Fitting a nanobody to the rings and arginines of a phage peptidase

Aromatic rings and arginines ask different things of a binding partner. Rings offer broad, mostly nonpolar faces, while arginines carry a positive charge that needs water or a polar neighbor. The site considered here, on a putative phage cell wall peptidase of the NlpC/P60 family from Alphaproteobacteria, put both kinds of chemistry within reach of one nanobody. All the structures and binding effects below came from computation, and none was measured.

The target sequence: MRRGKRATAHVTARVQARVRALAEARRWIGTPYGHQASCLGAGCDCLGLIRGIWRTLYGQEAQTVPPYGPDVAGTPLAEALMAAVCAHFVEIDKDSPRPGDVLLFADRPGGTARHCAVLSQRDRIIHAYWRRSVVETALTPWWQRRLVAAFAFPDLPPAEPREEMTWPNLS

The starting nanobody: QVQLAESGGGLVQPGGSLRLSCSASGGSFRISYMGWYRQAPGKQRELVASIDLDDGDKTNYADSVKGRFTISRDNVEKRVYLEMNNLKPEDTAVYYCNANVPPDEYWGQGTQVTVSS

Structure prediction before any mutation:
């Protein structure tokens, strides 16, 4: 049970997490794509970008990531991606995301999440995509039609973070 | 590979009008989205107007240009236009054509628009 002492302190902590997450995401731009990798400048996949940001914000990996097979486009399996994000992040209204939030996308409208990105501006996203690098591109209507869910990084704690968690076994 | 070329920039007095054009060529990829961005010196590149080529040419505009700028396209070619009316000094920037074949994004080299007395 989390207890914010004051609404102002809680809002400030959320804004700080978003600002820090976005600043970190921008540092990853240019990192080559690598399946299951999460190494600034050397390689990452879409989940690997989010994991890298998490480590910078909270000082450790959120969980051990088991091996997973590449999707057709080299993305994580949809159900495992959604489950992992739900376990660690704060779900928000996907129609009102703010810069620094994580957006989850399906491969087709109405599908399940297969890709993730960080919102960098109202109309732009930072993400790693198969056979690409980490890039900032437009959040076009094509992506918006595929948006499944949105999440915020949890508030930055004044001390070491929360409980240890385990990512779901992907296979 | 998509290649973009802009034209139509220049110097104009406040209250004046300009029409930018962008042509897309190369590759067999389907462009799903085209738009115009602008960047003033020392500022971040920002979206000005866009057109959704996959959904009835639905348009979107930055609040600062609504009612003054119009994006449109040639129905049979991969070409878009930005008609800019009632120009203001704050519209001074390099204007960039943008095209998206998700997850890829392509940029033109930019055309300068200067609004000054």

Residues are numbered sequentially along each chain, without an antibody numbering scheme. Each mutant was made from the best design at that point, the parent sequence, and compared with it.

In the starting model, the nanobody's CDR1 and CDR2 loops met a helical stretch of the target containing P141, W142 and R145. CDR3 reached from target W142 to the strand residues Y129, R132 and T137. In the nanobody framework, Y37 and L47 touched target R124 and D123, respectively.

The first mutant, Y33→T in CDR1, was predicted to bind worse than the parent sequence. The tyrosine had rested against target T140 and P141, and with threonine the nanobody could not be placed reliably. An aromatic face is a good partner for a proline ring, and threonine was probably too short to stand in for it.

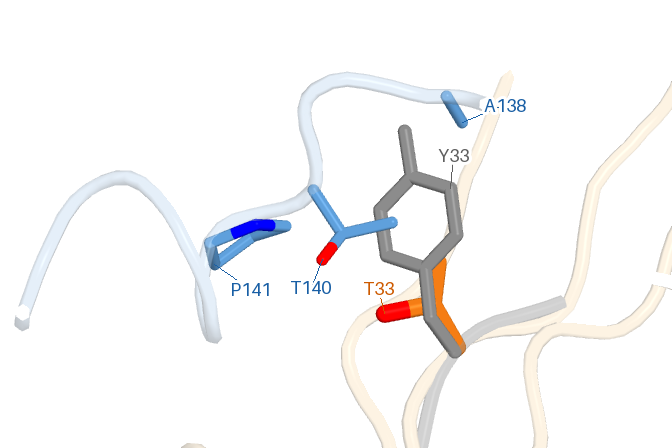
Y33→T is laid onto the parent's pose near target A138, T140 and P141, with the old side chain gray, the new one orange and target residues blue. Throughout, dashed lines are the polar contacts of just the one model drawn; a bond that most other predictions lack is treated as absent in the text.

D54→E/P103→R/E105→Q, one swap in CDR2 and two in CDR3, scored far below the parent sequence. Nanobody D54 had only grazed target W142 and R145, while P103 had leaned on target Y129. Nanobody E105 had formed a salt bridge with target R124, touched T137 and hydrogen-bonded to the backbone of A138. The mutant's position was uncertain. Losing an acid and adding a base may have been unwelcome among the target's arginines, but no single swap could be blamed.

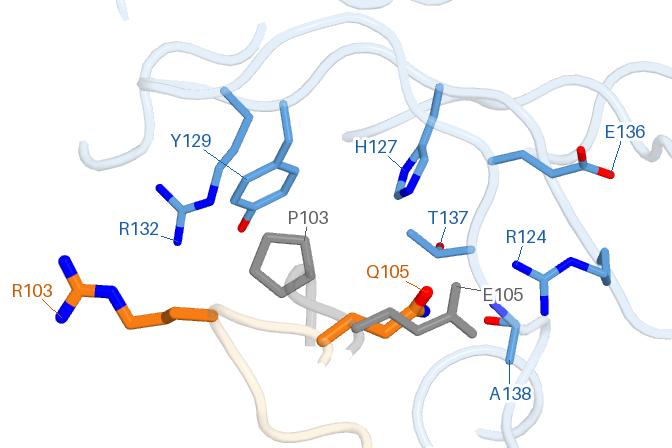
E105→Q and P103→R are overlaid on the parent's pose beside target R124, Y129, R132, T137 and A138.

For S32→R/Y33→S/P103→D, spanning CDR1 and CDR3, the predicted effect was negative. Nanobody S32 had been at the fringe of target W142. The other two swaps replaced the rings that lay against target T140, P141 and Y129 with small polar groups. That loss of nonpolar surface was a plausible cost, although the model gave no dependable arrangement to check it against.

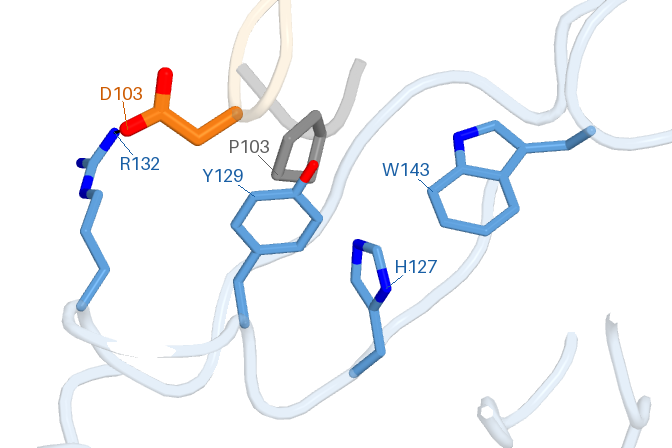
P103→D is shown with target H127, Y129, R132 and W143.

D55→I in CDR2 was predicted to bind far worse. The aspartate had made only glancing contact with target R145, yet the mutant lacked a convincing binding mode. So faint a contact did not explain so large a drop. Charge attraction acts beyond touching distance, so the acid may have contributed more than it appeared to.

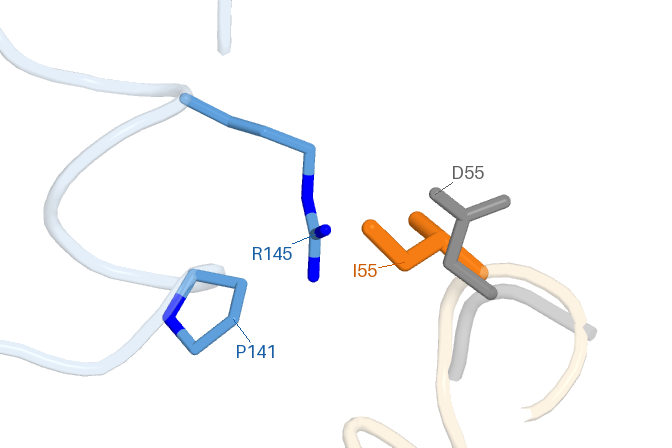
D55→I is superimposed on the parent's pose near target P141 and R145.

Y33→R scored far below the parent sequence. The CDR1 ring that had covered target T140 and P141 was gone, and the complex was no longer well defined. Arginine has plenty of reach, so length alone was evidently not enough here. Its flexible, charged side chain probably made a poor substitute for a flat ring.

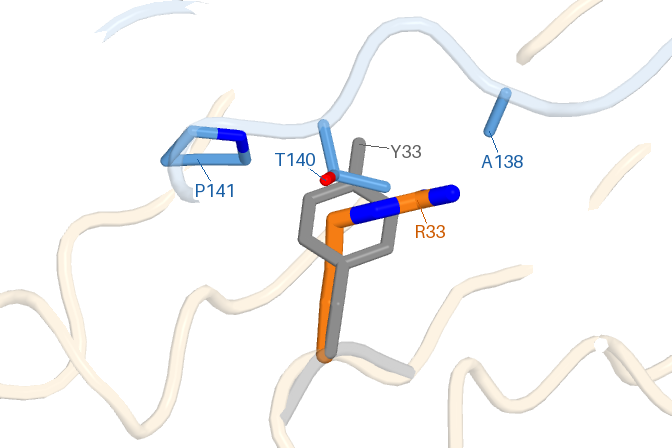
Y33→R is placed in the parent's pose next to target A138, T140 and P141.

The predicted effect of D52→E in CDR2 was strongly negative. The aspartate had sat against target P141 and made a salt bridge with R145, whereas the glutamate version found no trustworthy fit. Because the charge was unchanged, the likely problem was geometry: one extra methylene can carry a carboxylate past its partner or crowd its neighbors.

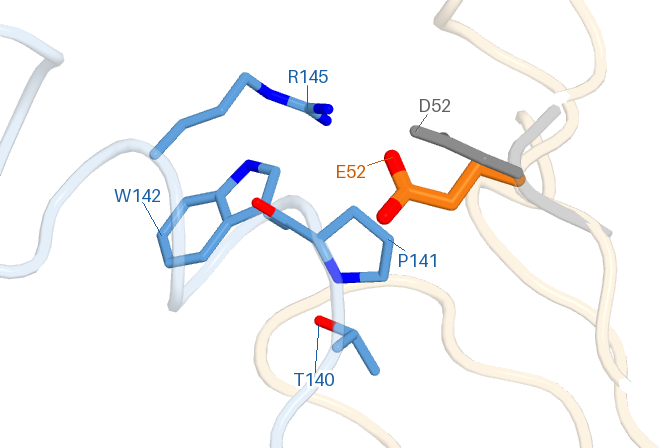
D52→E is laid onto the parent's pose among target T140, P141, W142 and R145.

N100→L in CDR3 was predicted to bind far better. The asparagine had touched target T140, but the leucine settled against target W142, and the whole nanobody shifted. Its S32 and Y33 now also pressed on that tryptophan, and its D52 gained a salt bridge with target R146. In exchange, nanobody Y33 left target T140, Y37 lost its hydrogen bond to target R124, and L47 left target D123.

Leucine can cover an indole ring without burying a polar amide. The gain probably came from that match together with the new arrangement around the tryptophan. This mutant became the parent sequence.

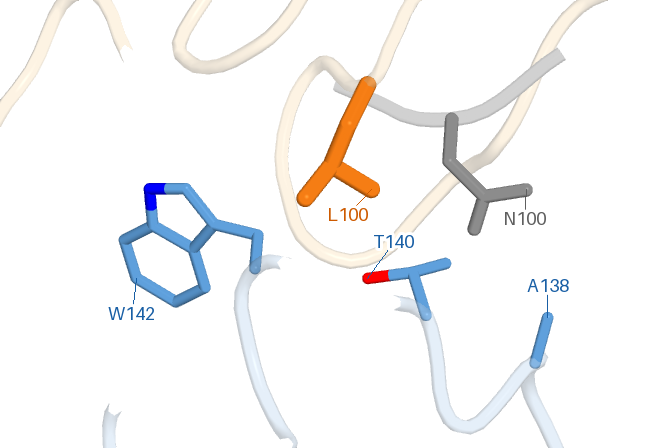
N100→L is shown with target A138, T140 and W142.

S32→R/P102→F/D104→S, in CDR1 and CDR3, scored far below the new parent. The nanobody moved again. Its S32 had touched target W142, and R32 kept that contact while adding a salt bridge and a backbone hydrogen bond to target D107, though it also approached the like charge of target R114. Nanobody P102 had only brushed target Y129 and W142, whereas F102 spread over A106, D107, R114, H115, W142 and W143. Nanobody S104 gave up the salt bridge to target R132, instead touching Y129 and hydrogen-bonding to the W130 backbone.

Elsewhere, nanobody L100 gained target W143, and P103 traded target Y129 for H115 and W143. Nanobody Y33 lost target P141, and D54 lost a hydrogen bond to target W142. The many new contacts apparently did not repay the displaced ones, though the share of each swap was unknown.

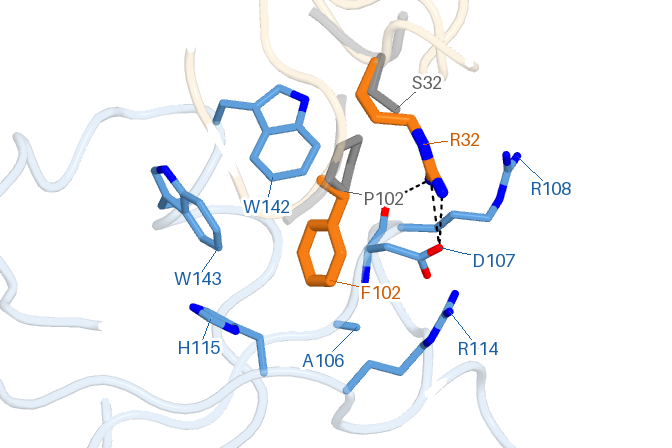
P102→F and S32→R are shown with the old binder laid onto the new pose, near target D107, R114, H115, W142 and W143.

With P103→E in CDR3, the predicted effect was strongly negative. In the parent sequence, this proline nestled against target Y129, R132 and T137. Glutamate might have paired with the arginine, but no clear docking emerged. Proline offers a compact nonpolar ring and also restrains the backbone, and either property could have been missed.

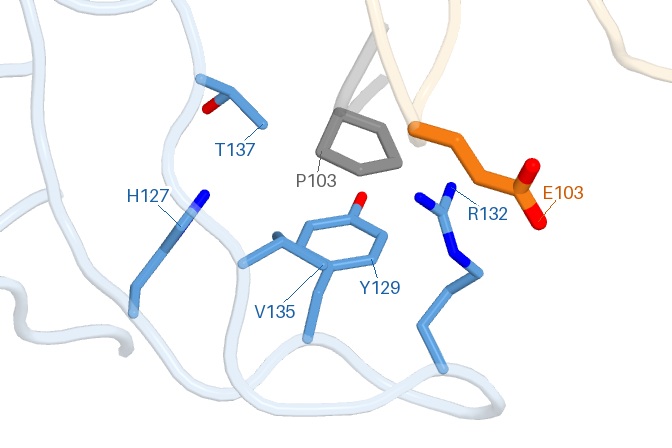
P103→E is overlaid on the parent's pose beside target Y129, R132 and T137.

D104→Y, next along CDR3, was predicted to bind far worse. Tyrosine still lay against target R132, but the aspartate's salt bridge with it was lost. Nanobody Y33 picked up target T140 and L47 picked up target P141, without making up the difference. Although aromatic rings can pair well with arginine, this one seemed to favor an opposite charge.

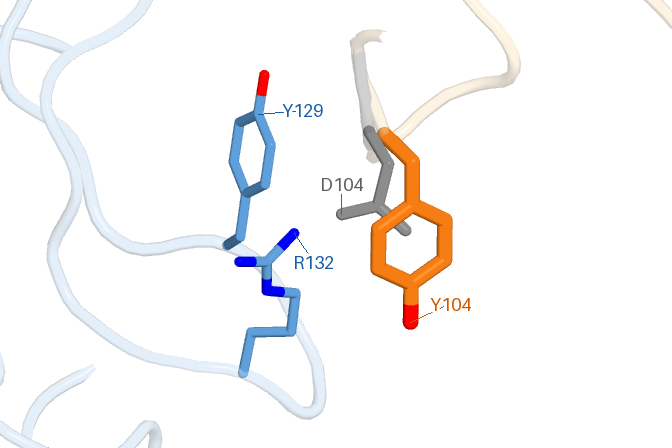
D104→Y is shown beside target Y129 and R132, with the old binder laid onto the new pose.

P103→M also scored far below the parent sequence. The proline's contacts with target Y129, R132 and T137 gave way to an unresolved interface. Methionine is nonpolar, so unwanted charge could not account for every loss at this position. Proline's compact shape or its hold on the CDR3 backbone was the better explanation.

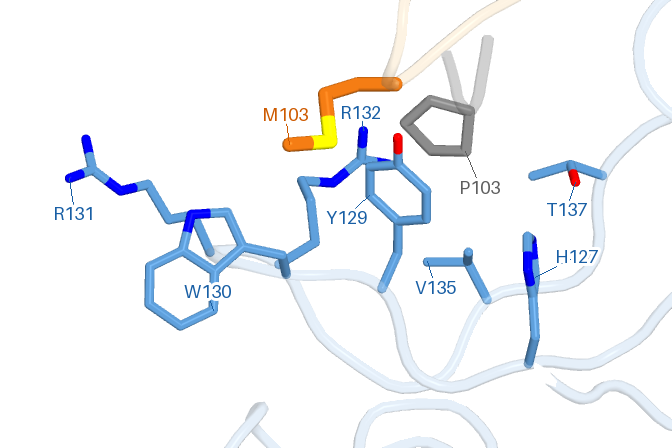
P103→M is set in the parent's pose near target H127, Y129, R132 and T137.

For P102→L in CDR3, the predicted effect was positive. Where proline had only skimmed target Y129 and W142, leucine made full contact with both and reached W143 as well. A branched hydrocarbon probably filled space among the three rings that proline had left open. The swap was carried forward into the parent sequence.

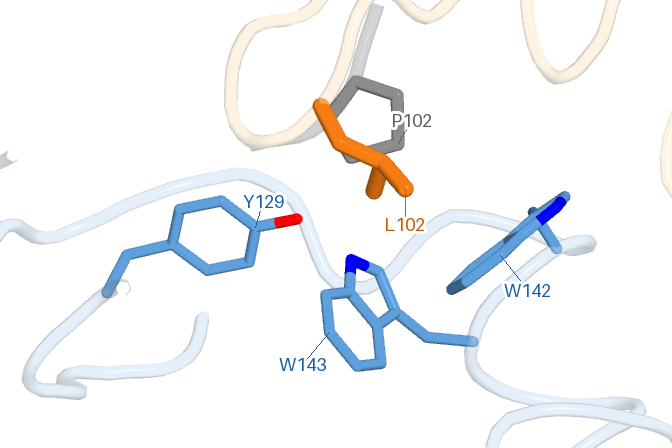
P102→L is shown with target Y129, W142 and W143.

Y33→W/L53→I/E105→D, one swap in each CDR, scored above the parent sequence. Nanobody W33 lay on target P141 and W142, as the tyrosine had, but with a larger ring. Neither leucine nor isoleucine at nanobody position 53 touched the target consistently. Nanobody E105 was by then only marginally in contact with target A138 and T140, and the shorter D105 sat against T140. Nanobody D52 also packed more closely with target R145. Broader aromatic cover and a snugger acid were both plausible contributors, but none of the swaps was tested alone. All three were kept.

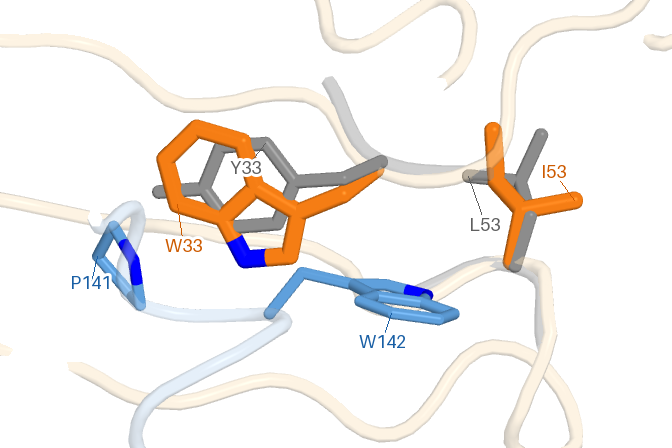
Y33→W and L53→I are shown with target P141 and W142.

D52→N/D54→H/D104→R, in CDR2 and CDR3, was predicted to bind far worse. Nanobody D52 had formed salt bridges with target R145 and R146, D54 had touched and hydrogen-bonded to target W142, and D104 had paired with target R132. The mutant had no reliable orientation. Removing three acids and adding an arginine probably spoiled the charge match, though the individual costs could not be separated.

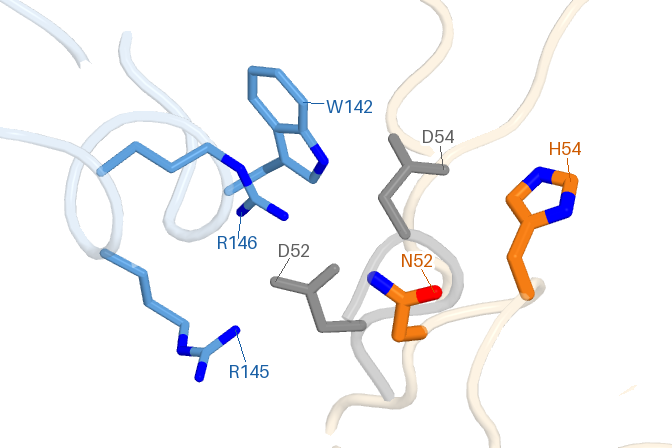
D54→H and D52→N are laid onto the parent's pose near target W142, R145 and R146.

On its own, D52→S had a strongly negative predicted effect. Serine could not replace the aspartate's salt bridges to target R145 and R146, and the model failed to settle on a fit. Together with the earlier glutamate result, this suggested that the position needed both a negative charge and aspartate's short reach.

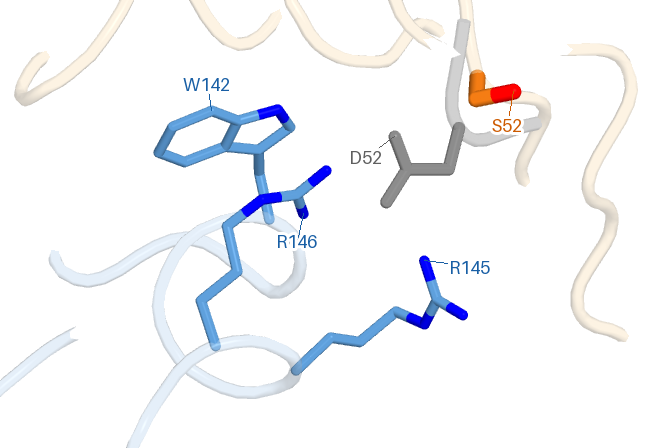
D52→S is superimposed on the parent's pose beside target W142, R145 and R146.

L102→F scored far below the parent sequence. The CDR3 leucine had fitted among target Y129, W142 and W143, but with phenylalanine the placement became doubtful. The rigid ring may have been too bulky for that space, which would also be consistent with the displaced nanobody in the earlier mutant carrying F102.

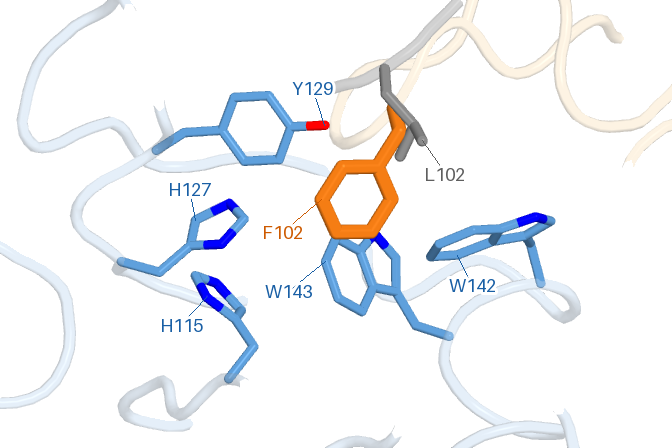
L102→F is overlaid on the parent's pose among target H115, H127, Y129, W142 and W143.

V101→I in CDR3 was predicted to bind about as well as the parent sequence. Neither side chain made lasting contact with the target, so an extra methylene presumably had little to act on. The parent kept its valine.

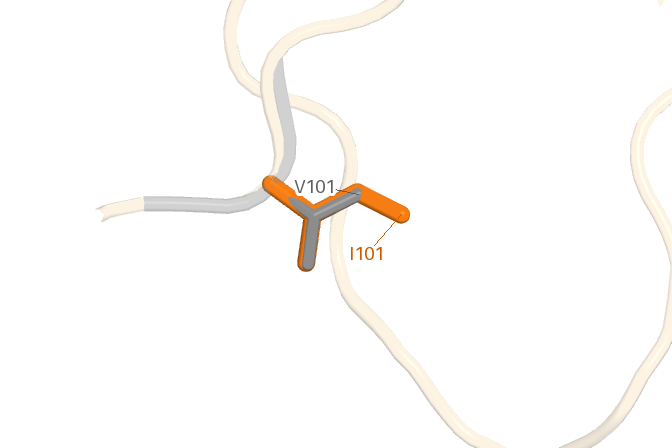
V101→I is shown with no target residue close enough to be drawn.

The best design overall carried Y33→W/L53→I/N100→L/P102→L/E105→D. It was predicted to bind far better than the starting nanobody, and its interface was modelled with confidence.

The final sequence: QVQLAESGGGLVQPGGSLRLSCSASGGSFRISWMGWYRQAPGKQRELVASIDIDDGDKTNYADSVKGRFTISRDNVEKRVYLEMNNLKPEDTAVYYCNALVLPDDYWGQGTQVTVSS

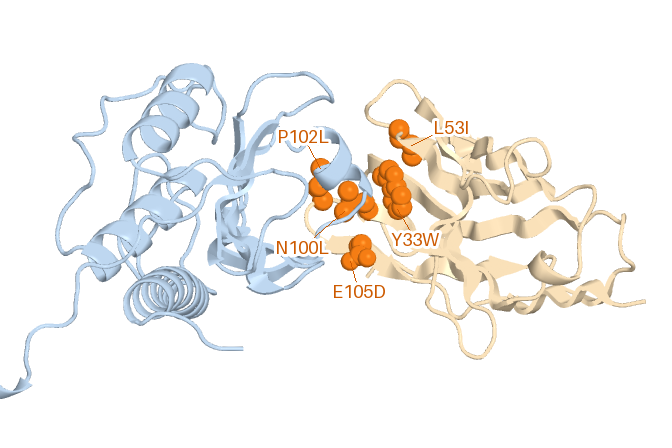
The whole final complex is shown with the target pale blue, the nanobody pale orange and the side chains that differ from the start as orange spheres.

The predictions favored a close nonpolar fit around target W142. Leucine at nanobody position 100 lay on that ring, and leucine at 102 fitted between it and target Y129 and W143. Nanobody position 33 suited a large aromatic against target P141 and W142, while 103 favored proline against target Y129, R132 and T137.

Around that core, the predictions favored aspartates facing the target's arginines: nanobody D52 for R145 and R146, D55 for R145, and D104 for R132. Nanobody D54 added a hydrogen bond to target W142, though its value was never isolated. The changes to avoid were stripping those charges, lengthening D52, replacing P103, putting a small or positive residue at 33, and enlarging L102 to phenylalanine. In these models, the target favored nonpolar side chains sized to its rings, bordered by short acids placed to meet its arginines.